The target was a DNA-directed RNA polymerase from Pleistophoridae, possibly a single domain of it.

Target sequence: MFRTILIEDNISILPTSKDHLTSLYMATNKKYTNRIIPNEGIGIRVKEIKKINGKELVEGCYIIYLEFILITYKLFKDEIVEATIIKQDENGIYLMHSIVNTIHVKILFPGTVKKYFVMKDSPEKHMCWCWTYKNDNFYFKNGQFVRCKIVHVSYTPFLVEARMDDNGLGPKEWW

Starting nanobody, numbered sequentially along the chain: QVQLQESGGGLVQPGGSLRLSCAASGTTLRNNNLGWYRQAPGKERELVASILSDGFTLYAESVEGRFTISRDNVKNTLYLQMNSLKPEDTAMYYCRDWNTDSWGQGTQVTVSS

A model of the two together, with the target as the first chain:
């Protein structure tokens, strides 16, 4: 879910004769974009500079004291999100989400079991998860687009856990 | 009771010039950190120019070289000189005093061919 938060910080920029405000936006975004903001999610971009409180010259850099609105993306328990299967192992299914990166799914539909198979050009056996329902086999495949429901998000370290165990969850192509 | 009052907006042709004024009462602008914001219809408000208490100025890339922020301490007035105006400069312009956390009412600038 996209949100906004107010941040007060100091930002270092190099002295130039022009585009100092652009440099301030760029430096602030570099510090916060795609960064984990504790308990607030992932920094997306600076929305607005609310206030410039002051400036110091320190070791050839301007240190700008400012307050700004940051757009963040925060996941909440029970939120349904879309992601792509990138990997499967005995500990579950790993998803790539466009913003939060890895989501780990341990909870799958009842009747989901591990199955082993041989790849066309490989002698080694590989594993995938398979939902067996009414004598039909529904395979989880790397590259599938899925819906998952968020179970838990931690920030020390940053970990996202989800479930795919209810109607409309799992590979979108099944529904 | 701090009050900021903008003036000098209006309709101008592309390539034209305007000077916005922001007269202050209830505070002195001499030692304050000040800015000009603008907001076009359907867009986010943006900071376009600032002048700090020590005279240090910052400009958005889109207005660099065309706009000049300045302060007249005798008249207690903040200015924005806008040259080489473009249609994309069309917006409501607001002055801001960050030390007193004050806004002006805004003045409309319209650049049309």
């Amino acid at each position: 879910m996209f949100r906004t938060i107010l941040i007060e910080d100091n930002i270092s920029i190099l002295p130039t004769s022009k585009d100092h405000l652009t440099s301030l936006y760029m430096a602030t975004n570099k510090k916060y974009t795609n960064r984990i903001i504790p308990n607030e999610g992932i920094g997306i971009r600076v929305k607005e500079i609310k206030k410039i409180n002051g400036k110091e010259l320190v070791e050839g850099c301007y240190i700008i004291y400012l307050e700004f609105i940051l757009i963040t993306y925060k996941l909440f328990k029970d939120e349904i999100v879309e992601a792509t299967i990138i990997k499967q192992d005995e500990n579950g299914i790993y998803l790539m989400h466009s913003i939060v990166n890895t989501i780990h799914v341990k909870i799958l539909f009842p009747g989901t079991v591990k199955k082993y198979f041989v790849m066309k050009d490989s002698p080694e056996k590989h594993m995938c998860w398979c939902w067996t329902y009414k004598n039909d086999n529904f395979y989880f495949k790397n590259g599938q687009f899925v819906r998952c429901k968020i179970v838990h998000v931690s920030y020390t370290p940053f970990l996202v856990e989800a479930r795919m165990d209810d109607n409309g969850l799992g590979p979108k192509e099944w529904w | 009771q701090v009050q900021l009052q903008e003036s000098g907006g209006g309709l101008v042709q592309p390539g034209g010039s305007l000077r916005l004024s922001c007269a202050a009462s209830g505070t002195t602008l001499r030692n304050n950190n000040l800015g000009w914001y603008r907001q076009a219809p359907g867009k986010e408000r943006e900071l376009v120019a600032s002048i700090l208490s020590d005279g240090f100025t910052l400009y958005a890339e889109s207005v660099e070289g065309r706009f000049t922020i300045s302060r007249d301490n005798v008249k207690n007035t903040l200015y924005l000189q806008m040259n080489s105006l473009k249609p994309e400069d069309t917006a409501m312009y607001y002055c801001r005093d960050w030390n007193t956390d004050s806004w002006g009412q805004g003045t409309q600038v319209t650049v049309s061919s």

Nothing here was measured experimentally; all structures and binding effects are computational predictions.

Checked in silico, N33T/F56Q looked like a downgrade from the starting design, which served as the first template. The binder's Asn33, in CDR1, had hydrogen-bonded to the backbone of target Asn53, while Phe56, in CDR2, had rested against target Lys55 and Tyr62. The mutant could not be placed reliably. Threonine may have fallen short, or glutamine may have been a poor substitute for a ring, but the two effects could not be separated.

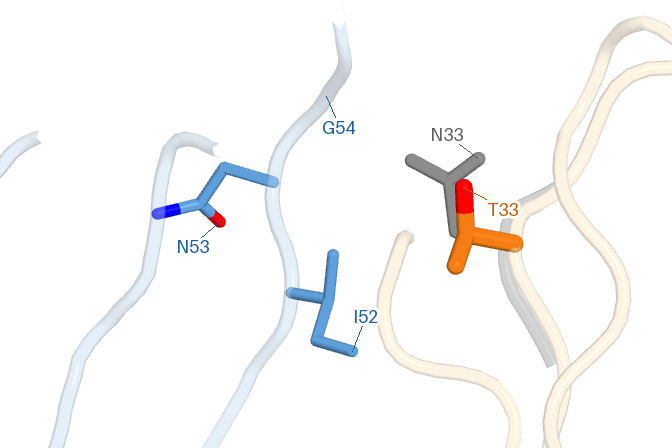
N33T overlaid on the template's pose near target Ile52, Asn53 and Gly54, with the old side chain gray, the new one orange and target residues blue. Here and below, any dashes link polar atoms that lie close in one sampled model; the text counts only contacts that most of the models share.

Judged against the template, the L58T mutant's predicted hold on the target was looser. Leu58, in CDR2, had lain against the target's helical residues His20 and Leu21, and the mutant had no dependable pose. A shorter, more polar side chain probably covered this patch less well.

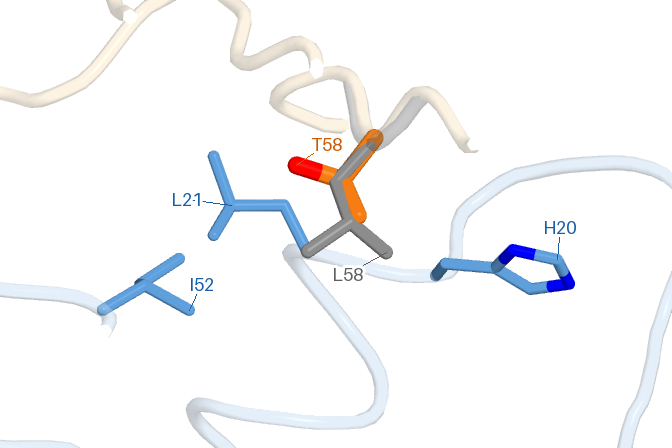
L58T overlaid on the template's pose, with target His20, Leu21 and Ile52.

L58I was predicted to be a worse binder, again with an uncertain pose. Isoleucine matches leucine in size and is just as nonpolar, but like threonine it branches next to the backbone. This suggested that the fit against target His20 and Leu21 depended on shape as well as hydrophobicity.

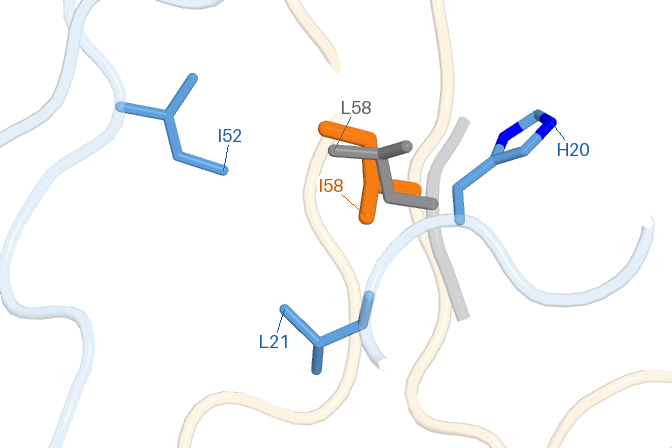
L58I beside target His20, Leu21 and Ile52.

Introduced into the binder's CDR3, R96K improved the predicted affinity and was carried forward as the new template. Arg96 had only grazed target Lys50, and Lys96 made no persistent contact in this model. A slimmer cation may have been easier to accommodate near another positive charge, although the contacts did not explain the gain.

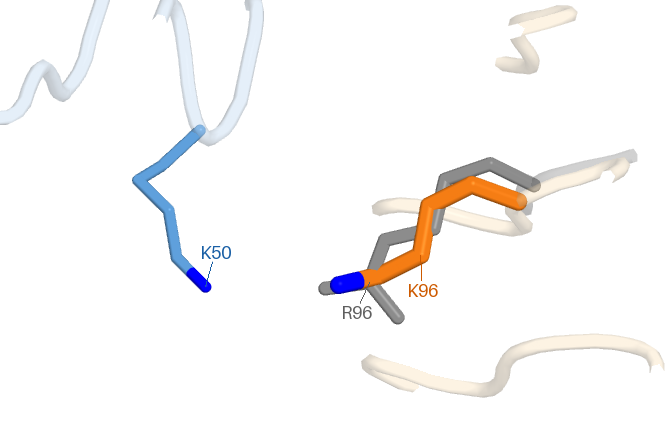
R96K near target Lys50.

For L58I, now made on the template carrying Lys96, the computed strength of binding shrank sharply. Leucine's contacts with target His20 and Leu21 once more gave way to an unresolved pose. Seeing a loss in both backgrounds strengthened the inference that leucine's shape mattered here.

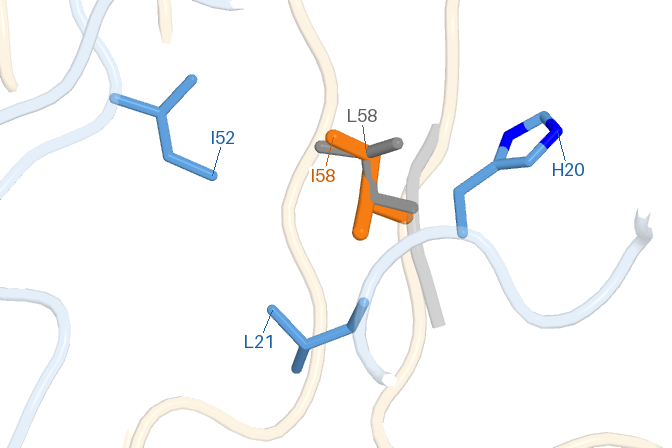
L58I with target His20, Leu21 and Ile52.

In silico, F56W/Y59I looked like an upgrade, and both CDR2 substitutions joined the template. Phe56 had been touching target His20, Lys55 and Tyr62; the larger Trp56 kept these contacts and also reached Ile64. Ile59 merely brushed target Asp19 and Leu21, whereas Tyr59 had made a backbone-to-backbone hydrogen bond with Leu21. The bond from the binder's Glu61 backbone to target Thr22 disappeared too. Broader aromatic coverage plausibly outweighed these losses, but neither substitution was tested alone.

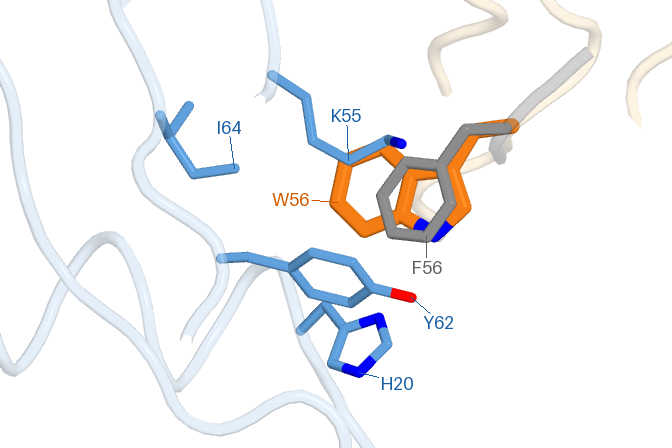
F56W among target His20, Lys55, Tyr62 and Ile64.

Relative to that template, the S50M mutant's modelled grip was looser. The binder's Ser50, in CDR2, had made only glancing contact with target Ile52, while methionine pressed against both Leu21 and Ile52. However, the binder's Tyr37 lost its hydrogen bond to the backbone of target Lys50, and Lys96 no longer sat near that lysine's like charge. The added bulk may have nudged the binder off the target strand, a reminder that new hydrophobic contact can carry a cost elsewhere.

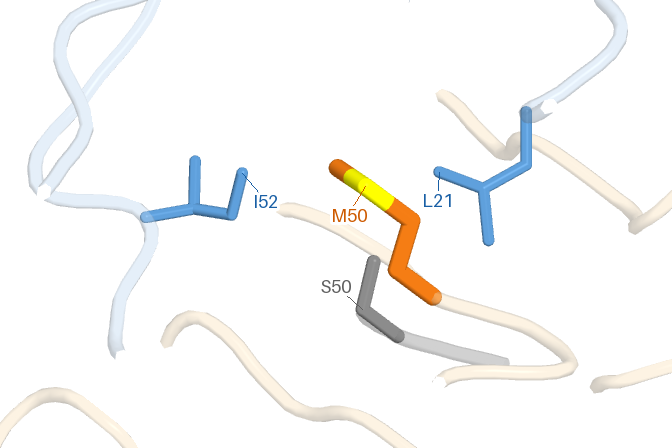
S50M beside target Leu21 and Ile52.

D54W came out as a far worse binder in the prediction. Asp54, in CDR2, had formed a salt bridge with target Lys55, and no trustworthy pose emerged without it. Tryptophan both removed the negative charge and added considerable bulk, either of which could have been responsible.

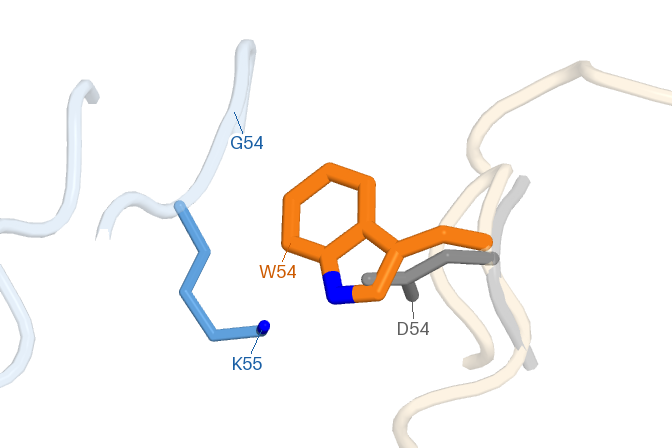
D54W overlaid on the template's pose near target Gly54 and Lys55.

Introduced together, L52W/W98E severely compromised the predicted affinity. The binder's Leu52, in CDR2, had nestled against target Ile52 and Lys55. Trp98, in CDR3, had covered target Lys51 and Ile52 while hydrogen-bonding to the Lys50 backbone. The mutant's placement was unclear. Tryptophan may have crowded position 52, and glutamate, though opposite in charge to the nearby lysines, offered neither the indole's flat surface nor its hydrogen-bond donor.

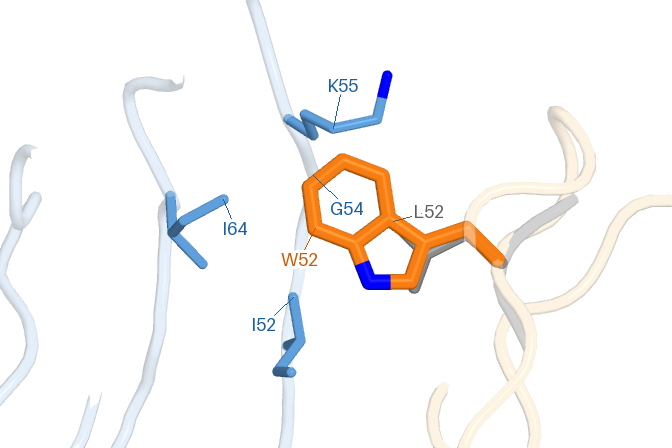
L52W overlaid on the template's pose, with target Ile52, Gly54, Lys55 and Ile64.

For the D101E mutant, the computed strength of binding persisted about unchanged, so the template stayed as it was. Asp101, in CDR3, had no lasting contact, whereas the longer glutamate reached target Lys51 and formed a salt bridge. Such pairs often yield little when exposed, because both charges were already well served by water, and that may have applied here.

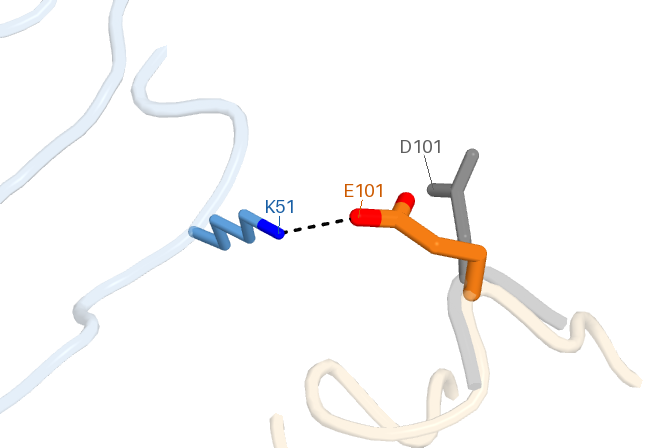
D101E beside target Lys51.

Checked computationally, D54E looked like a wash and was not kept. Glutamate preserved the salt bridge that aspartate had made with target Lys55. Set beside D54W, this suggested that the position favored a negative charge but tolerated some variation in length, as might be expected opposite a flexible lysine.

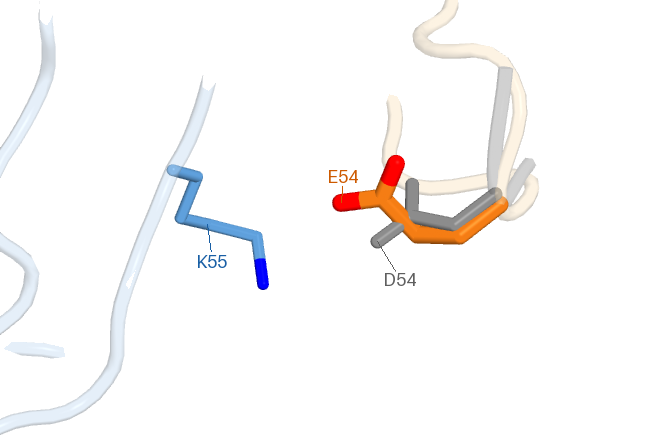
D54E beside target Lys55.

Against the template, the N33Y/L52Q mutant's predicted hold was much looser. The binder's Asn33 had been hydrogen-bonding to the backbone of target Ile52 and Asn53, and its Leu52 had leaned on target Ile52 and Lys55. No convincing pose was found. A bulky tyrosine could hardly reproduce the amide's geometry, and glutamine brought polarity to a hydrophobic contact, but their shares of the loss remained unknown.

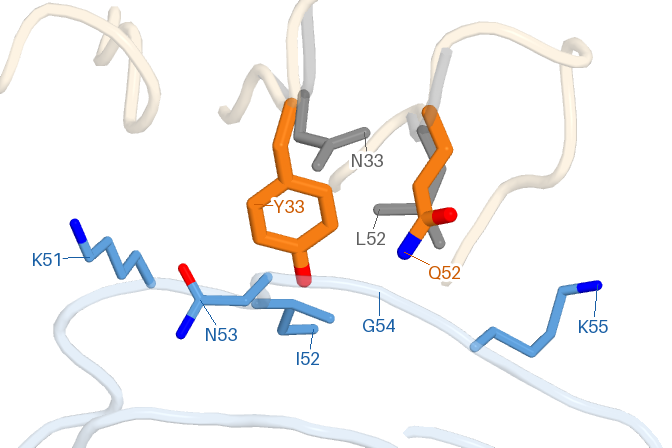
N33Y/L52Q overlaid on the template's pose along target Lys51, Ile52, Asn53, Gly54 and Lys55.

W56I/W98Q was computed to be a much worse binder, with no well-defined pose. Trp56 had spanned target His20, Lys55, Tyr62 and Ile64, while Trp98 had lain over target Lys51 and Ile52 and bonded to the Lys50 backbone. Isoleucine remained hydrophobic and glutamine could still donate a hydrogen bond, so the loss of broad ring surface at one or both sites was a likely cause.

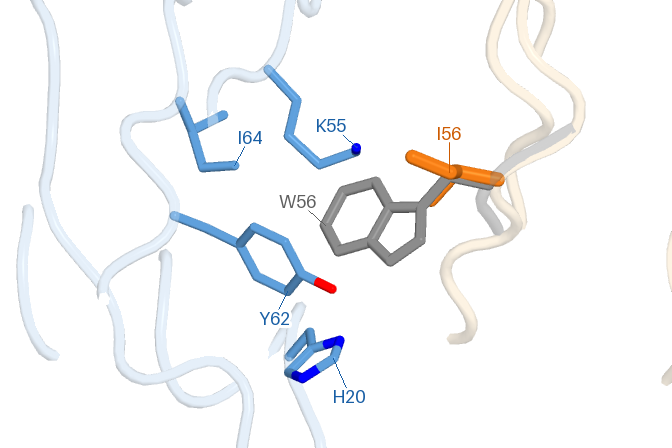
W56I overlaid on the template's pose among target His20, Lys55, Tyr62 and Ile64.

Once introduced, L52V/L58H left the modelled affinity badly compromised and the pose uncertain. The binder's Leu52 had met target Ile52 and Lys55, and Leu58 had met target His20 and Leu21. Valine shortened one nonpolar side chain and histidine made the other polar. The result fitted the earlier losses at position 58, so it said little about valine by itself.

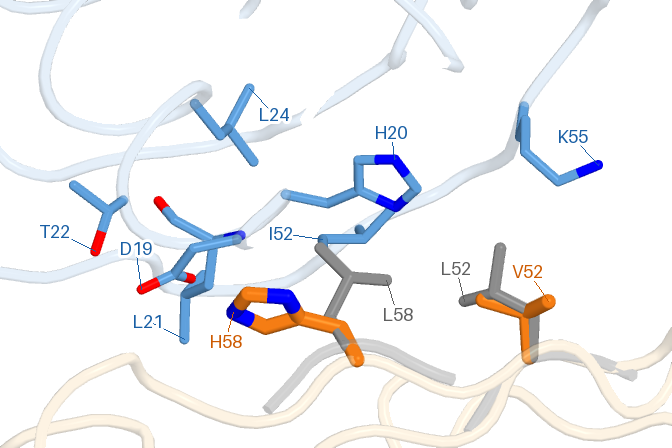
L52V/L58H overlaid on the template's pose, with target Asp19, His20, Leu21, Thr22, Leu24, Ile52 and Lys55.

For the S50G mutant, the predicted strength of binding grew, and it became the template. Serine's faint contact with target Ile52 vanished, and glycine made no stable contact of its own. Considered alongside S50M, this suggested that free space here let the surrounding residues settle against the target, although greater backbone flexibility was another possibility.

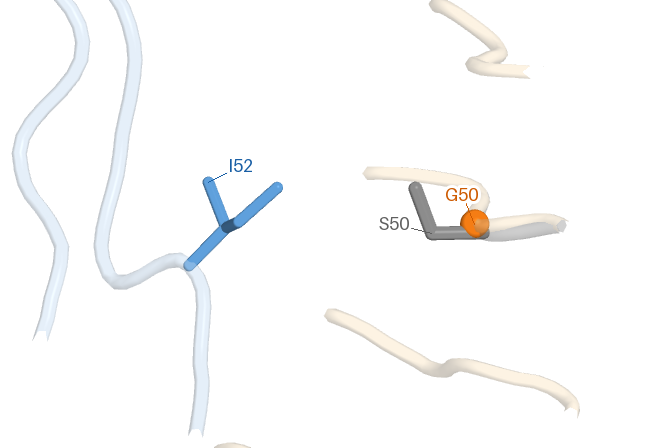
S50G near target Ile52.

The best design overall carried S50G/F56W/Y59I/R96K and was predicted to bind far better than the start, with moderate confidence in its interface. In this model, Lys96 hydrogen-bonded to the backbone of target Lys50 despite their like charges.

Final nanobody: QVQLQESGGGLVQPGGSLRLSCAASGTTLRNNNLGWYRQAPGKERELVAGILSDGWTLIAESVEGRFTISRDNVKNTLYLQMNSLKPEDTAMYYCKDWNTDSWGQGTQVTVSS

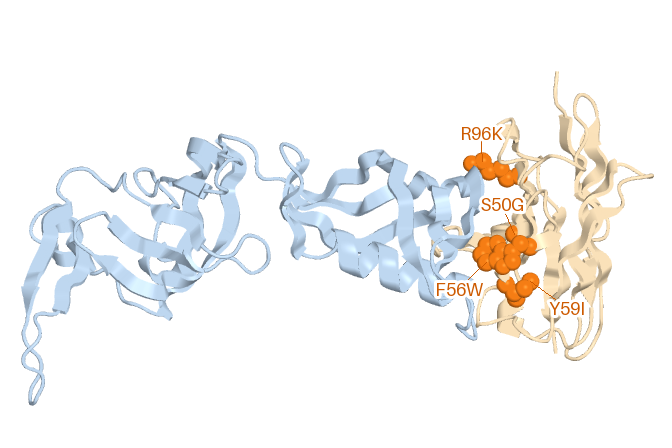
The whole final complex, with the target pale blue, the binder pale orange and side chains that differ from the start as orange spheres.

Taken together, the predictions favored a binder that covered the target's His20 and Leu21 and the neighboring strand residues with well-fitted nonpolar side chains. The clearest preference was leucine at binder position 58. The better designs also had leucine at 52 against target Ile52 and Lys55, a large aromatic at 56 reaching Tyr62 and Ile64, and tryptophan at 98 over Lys51 and Ile52, though these were only ever changed in pairs.

On the polar side, the models favored aspartate or glutamate at binder position 54 opposite target Lys55, and lysine over arginine at 96. Asn33, Tyr37 and Trp98 supplied hydrogen bonds to the target backbone between Ile49 and Asn53. In the binder's framework, Leu47 contacted target Leu21 and Ile49, while Glu44 and Arg45 paired with target Arg45 and Glu48, respectively; none of these framework residues was varied.

The predictions favored glycine at binder position 50 and argued against bulk there, against threonine or isoleucine at 58, and against trading the acid at 54 for a large ring. An extra salt bridge to target Lys51 brought no clear predicted benefit.